Scientist: How does a nanobody grip a surface where glutamates crowd along a helix, with arginines and a few hydrophobic side chains nearby? The target is an IclR-family transcriptional regulator from Devosiaceae. Numbering runs sequentially along each chain, not by an antibody scheme.

Target sequence: MATQLNNSVSKAFDILRLLGRGRQRVSAADVVRELGMNAITAHRFLKTLEAEGALVQVSKGSFRLGYMLVDLGDRALEQDRLGQLMQPLLEEITGDLKEASMATIYQIGMVVCVARAMPQRSLSVDIRVGDRLEAYCTAHGKMWLAHVSPREREKYLSSLKFEAFTNRTITARAELEEEIELSRQRGFSYNMGEREEGITAIAVPVLTSGGRMVAGLSMFGPTSRINRDTLDSAIDRLKSAACEASVLLYGKGLAE

Starting nanobody: QVQLQESGGGLVQAGGSLRLSCAASGNISDDDFMGWYRQAPGKEREFVASINGGGTALYADSVKGRFTISRDNAKNTVYLQMNSLKPEDTAVYYCAVKPVFLGSSFEPQTYWGQGTQVTVSS

Colleague: Every structure and binding change here comes from a computer prediction, not a measurement. Initially, the binder's Ser50 hydrogen-bonds to the target's Glu178, Lys98 forms a salt bridge with it, and CDR3 reaches toward Arg186, Tyr190 and Arg228. The target residues we discuss are all numbered above 140, the binder's below.

Scientist: Will the target be bound less tightly after F33K/T56H?

Colleague: Yes, far less tightly, the model predicts. Phe33 in CDR1 rests on Glu178, Glu181 and Leu182, while Thr56 in CDR2 has no stable contact. The mutant finds no reliable placement. Lysine's charge may not compensate for the lost ring, though either mutation could be responsible.

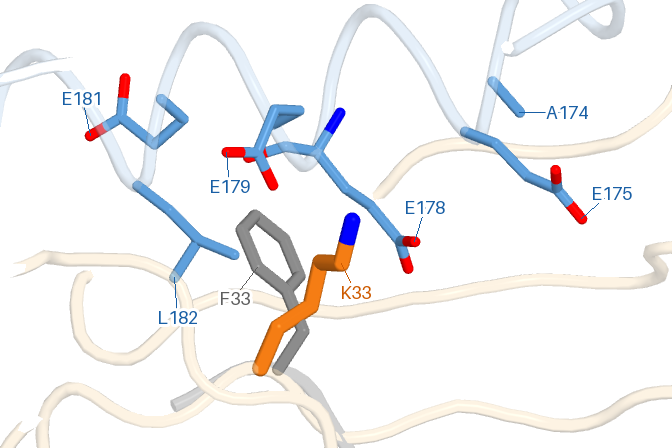
F33K overlaid on the earlier pose near Glu178, Glu181 and Leu182, with the old side chain gray, the new orange and target residues blue. These views use one predicted model apiece and draw its polar contacts as dashes; only those that persist from model to model count as bonds in the text.

Scientist: Does Q109L, in CDR3, weaken the interaction?

Colleague: Yes, the predicted interaction weakens greatly, and the pose becomes uncertain. Gln109 has no consistent target contact to lose, so the contacts don't explain this.

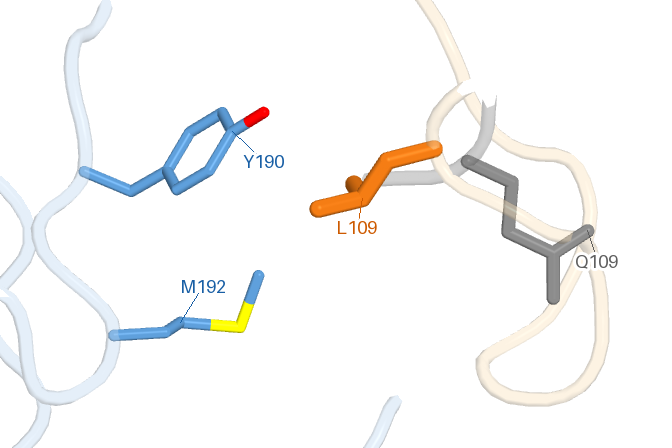
Q109L overlaid on the earlier pose near Tyr190 and Met192.

Scientist: Is L58F tolerated without loss of affinity?

Colleague: Yes, and predicted affinity even improves greatly. Leu58 in CDR2 lies against Glu177 and Glu178. Phenylalanine keeps those and adds Ala174 and Glu181, while Pro99 gains a backbone hydrogen bond to Arg186. Glutamates have nonpolar stems, which a broad ring probably covers better. This becomes the current lead.

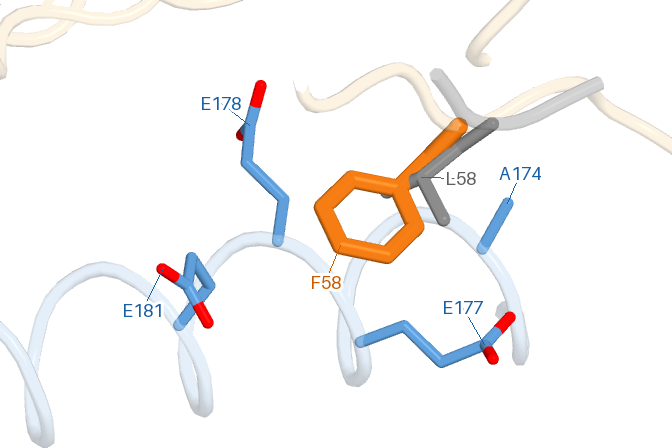
L58F with Ala174, Glu177, Glu178 and Glu181.

Scientist: Will L102P/Q109L loosen the binding?

Colleague: No, binding is predicted to tighten, and both mutations carry forward. In CDR3, position 102 moves from Leu231 to Tyr190, and Leu109 also settles on Tyr190, although the backbone bonds of Pro99 and Gly103 disappear. Q109L alone fares badly in the starting design, so context matters. Perhaps proline shapes the loop to accommodate it.

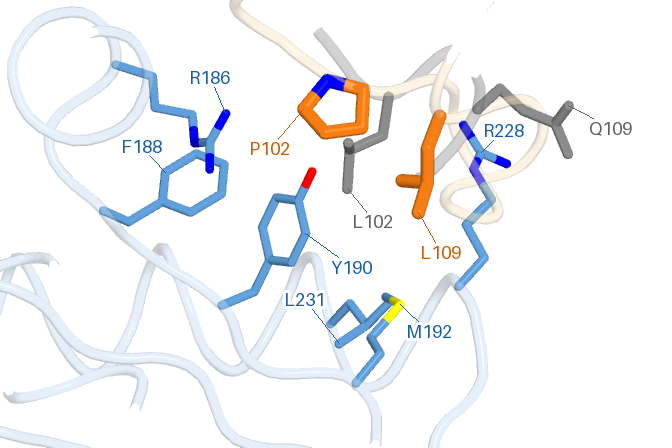
L102P/Q109L with Arg186, Tyr190 and Leu231.

Scientist: Does S50P/S104G weaken the interaction?

Colleague: Yes, severely, in the prediction. Ser50 in CDR2 hydrogen-bonds to Glu178, and Ser104 in CDR3 to Arg228. Both hydroxyls are removed and no dependable pose emerges. Proline might also distort the strand.

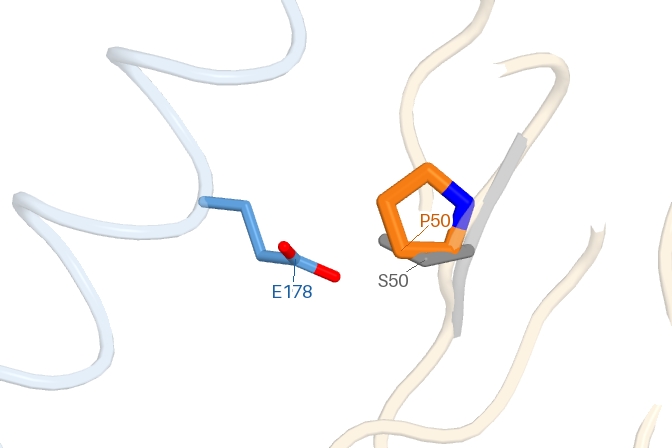
S50P overlaid on the earlier pose beside Glu178.

Scientist: Is D31T/F106Y tolerated?

Colleague: Yes, and computed affinity improves, making this the current lead. Position 31 in CDR1 only grazes Gln185, before and after. Phe106 in CDR3 contacts Tyr190, Met192, Ile202 and Leu231, whereas tyrosine merely brushes Arg228. Meanwhile, Phe33 gains Gln185, and framework Phe47 and Ser50 pack against Glu178. A closer fit on the helix may outweigh the lost packing, but neither mutation can claim the credit.

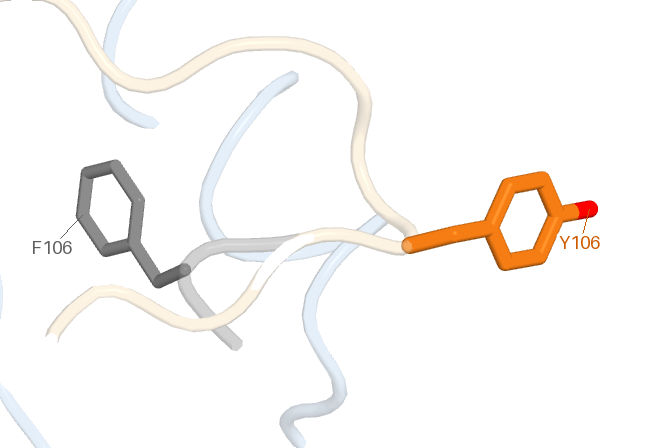
F106Y with the old binder overlaid on the new pose, and no target residue near enough to draw.

Scientist: Will the target be held less tightly after F33R/G103H?

Colleague: Yes, far less tightly, by prediction, with no trustworthy pose. Arginine replaces the ring covering Leu182 and its neighbors, and histidine may strain CDR3 where Gly103's backbone bonds to Arg228. Again, positive charge near the glutamates is no guarantee.

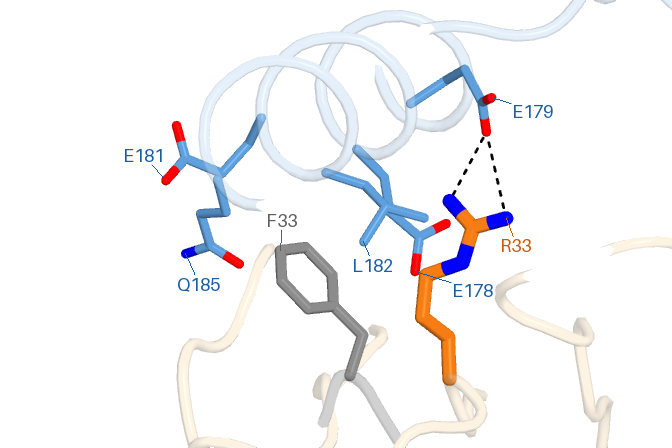
F33R with Glu178, Glu181, Leu182 and Gln185.

Scientist: Does G103D/L109T weaken the interaction?

Colleague: Yes, the modelled interaction is much weaker. Asp103 keeps the backbone bond to Arg228, but Thr109 loses the leucine's packing on Tyr190 and backbone bond to Arg186. The binder shifts, and Phe47 and Ser50 stop packing against Glu178. Threonine may be too short, though its effect isn't isolated.

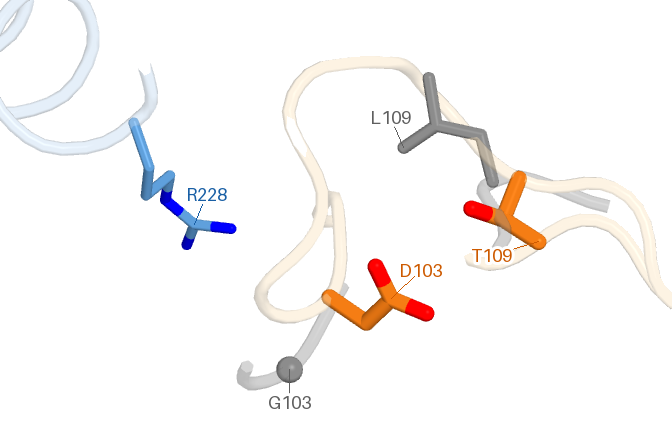
G103D/L109T near Arg228, with the old binder overlaid on the new pose.

Scientist: Does affinity survive S50V/P102V?

Colleague: No, predicted affinity falls steeply, and the pose is unresolved. Valine cannot make Ser50's hydrogen bond to Glu178. Pro102, now against Phe188, also gives up a ring that may brace the loop.

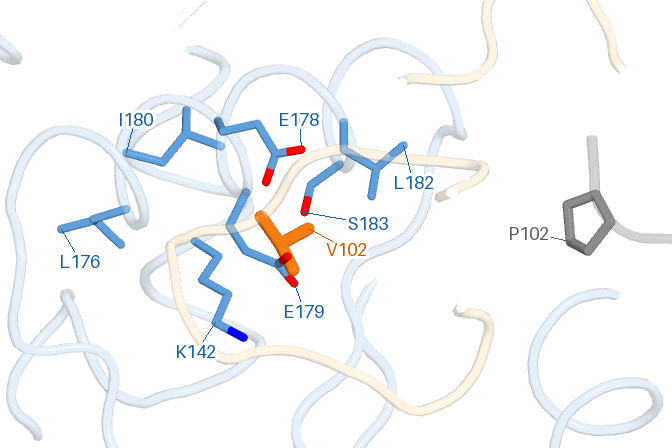
P102V overlaid on the earlier pose near Glu178, Glu179 and Leu182.

Scientist: Will binding be looser after S50G/L109E?

Colleague: Yes, it is expected to be far looser, with no convincing placement. Glycine removes the hydroxyl serving Glu178, and glutamate puts a charge where leucine meets Tyr190. Either could suffice.

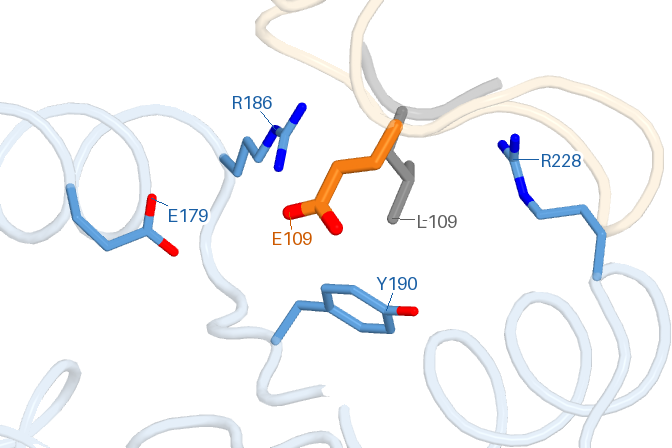
L109E overlaid on the earlier pose near Glu179, Arg186, Tyr190 and Arg228.

Scientist: Does F58H weaken the interaction?

Colleague: Yes, the computed interaction weakens drastically. Phe58 spans Glu177, Glu178 and Glu181, but with histidine no reliable pose remains. Its ring is smaller and more polar, which suggests that nonpolar surface matters here beyond aromaticity alone.

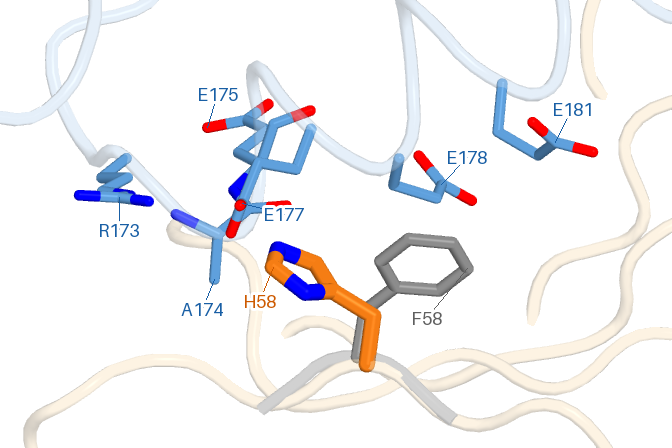
F58H overlaid on the earlier pose near Glu177, Glu178 and Glu181.

Scientist: Is T31D/F58I tolerated without loss of affinity?

Colleague: No, much of the predicted affinity is lost. Asp31 drops the faint touch on Gln185, and Ile58 retains only Glu181 as the binder shifts. A branched side chain probably covers the helix less well than a flat ring, although the restored aspartate may contribute.

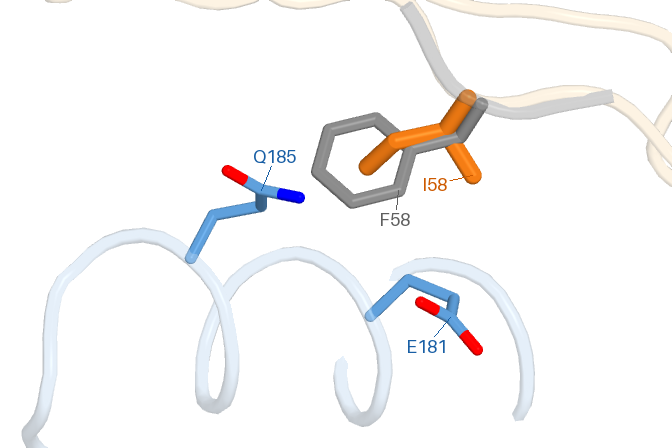
F58I near Glu181 and Gln185, with the old binder overlaid on the new pose.

Scientist: Will the target be bound less tightly after F33Y/S104D?

Colleague: Yes, much less tightly, according to the model. Tyr33 keeps Glu178 and Leu182 but loses Glu181 and Gln185. Ser104 skims Arg228 and Asp232, and Asp104 only skims Arg228, forming no salt bridge. The tyrosine hydroxyl may unseat the ring, or Asp232 may repel the new charge.

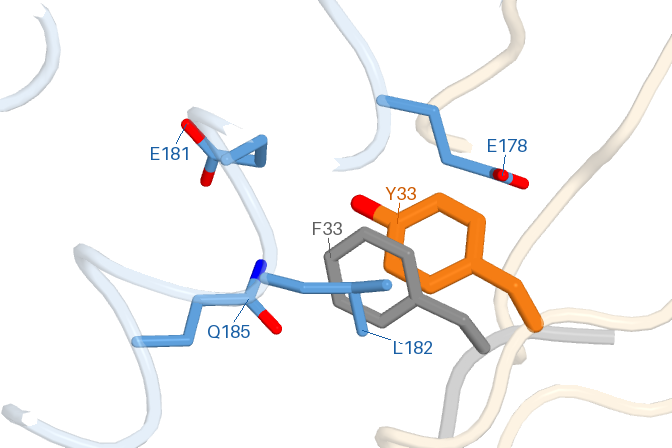
F33Y with Glu178, Glu181, Leu182 and Gln185.

Scientist: Does S105R/E107F, in CDR3, weaken the interaction?

Colleague: No, the predicted interaction is essentially unaffected. Arg105 gives up serine's hydrogen bonds to Asp229 and Asp232. Phe107 trades a backbone bond to Arg228 for packing on Tyr190, Leu231 and Ile235. Hydrophobic gains seem to offset polar losses, and the current lead stays.

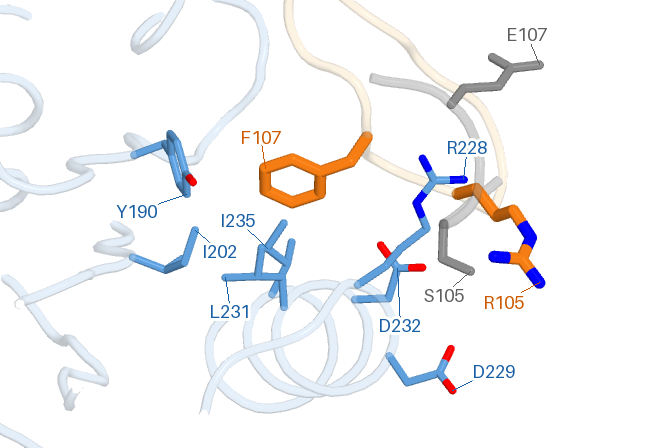
S105R/E107F near Tyr190, Asp229, Leu231 and Asp232, with the old binder overlaid on the new pose.

Scientist: Is the reversion L109Q tolerated?

Colleague: No, computed affinity drops sharply. Glutamine holds neither Tyr190 nor Arg186, and the binder shifts, costing Phe33 its contact with Gln185. This single mutation shows that the current lead depends on Leu109, probably as a hydrophobic anchor, even though the starting design prefers glutamine.

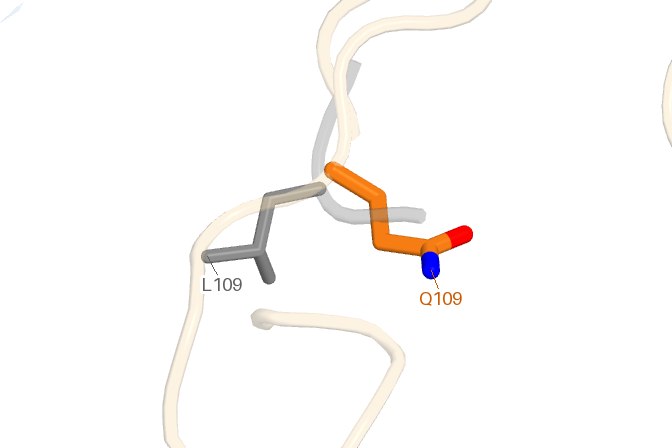
L109Q with the old binder overlaid on the new pose, and no target residue near enough to draw.

Scientist: Will F58G/P99E loosen the binding?

Colleague: Yes, greatly, the prediction says, leaving no credible pose. Glycine strips away the ring covering the glutamates. Replacing Pro99 in CDR3 may also relax the backbone that bonds to Arg186.

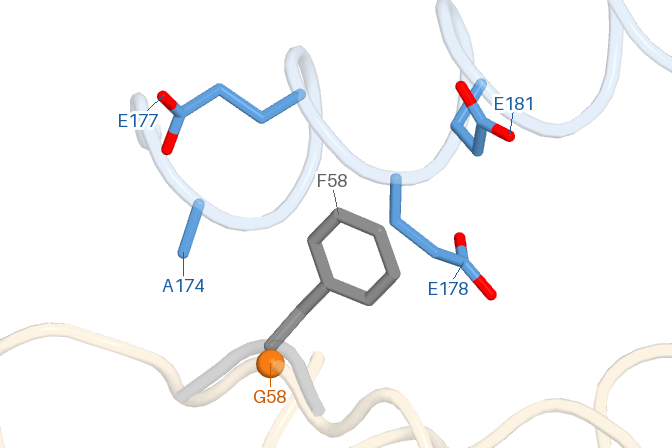
F58G overlaid on the earlier pose near Glu177, Glu178 and Glu181.

Scientist: Does F58M/S105G weaken the interaction?

Colleague: Yes, it is predicted to be far weaker, and the placement is uncertain. Methionine is nonpolar but lacks the rigid face Phe58 offers the helix, while glycine removes Ser105's side-chain bond to Asp229. Their effects can't be separated.

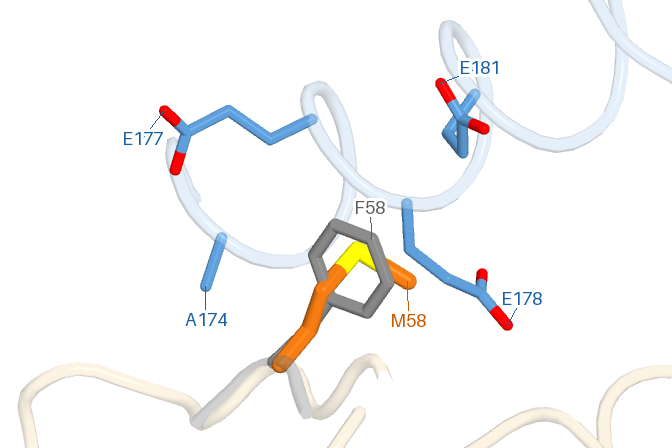
F58M overlaid on the earlier pose near Glu177, Glu178 and Glu181.

Scientist: Which design comes out best overall?

Colleague: The one carrying D31T/L58F/L102P/F106Y/Q109L. Its predicted binding is far better than the starting design's, and its interface is modelled with confidence.

Final sequence: QVQLQESGGGLVQAGGSLRLSCAASGNISDTDFMGWYRQAPGKEREFVASINGGGTAFYADSVKGRFTISRDNAKNTVYLQMNSLKPEDTAVYYCAVKPVFPGSSYEPLTYWGQGTQVTVSS

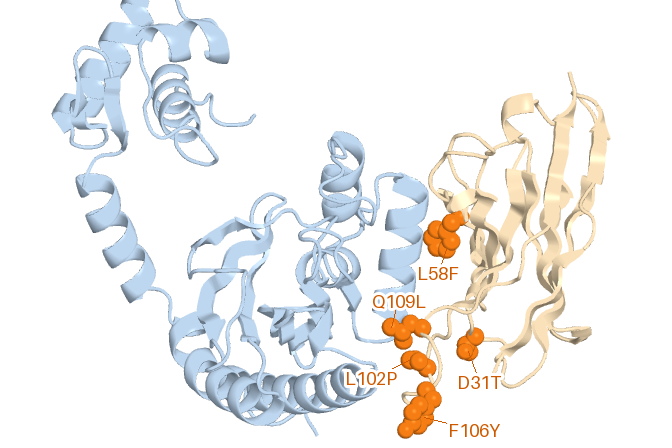
The final complex, with the target pale blue, the binder pale orange and side chains differing from the start as orange spheres.

Scientist: So what does this target want from a binder?

Colleague: The predictions favor nonpolar rings against the acidic helix, at the binder's Phe33, Phe47 and Phe58, with Ser50's hydroxyl and Lys98's charge directed at the target's Glu178. In CDR3, they favor Leu109 on Tyr190, in a loop with Pro102 against Phe188. Backbone bonds to Arg186 and Arg228, and Ser105's bond to Asp229, complete the interface.

The clearest things to avoid are histidine at 58 and, in this lead, glutamine at 109. Mutants that put a charge or hydroxyl at 33, remove Ser50's hydroxyl or enlarge Gly103 also fare badly, though each carries a second mutation. Above all, the predictions favor judging a side chain in context, since the same leucine at 109 harms one design and supports another.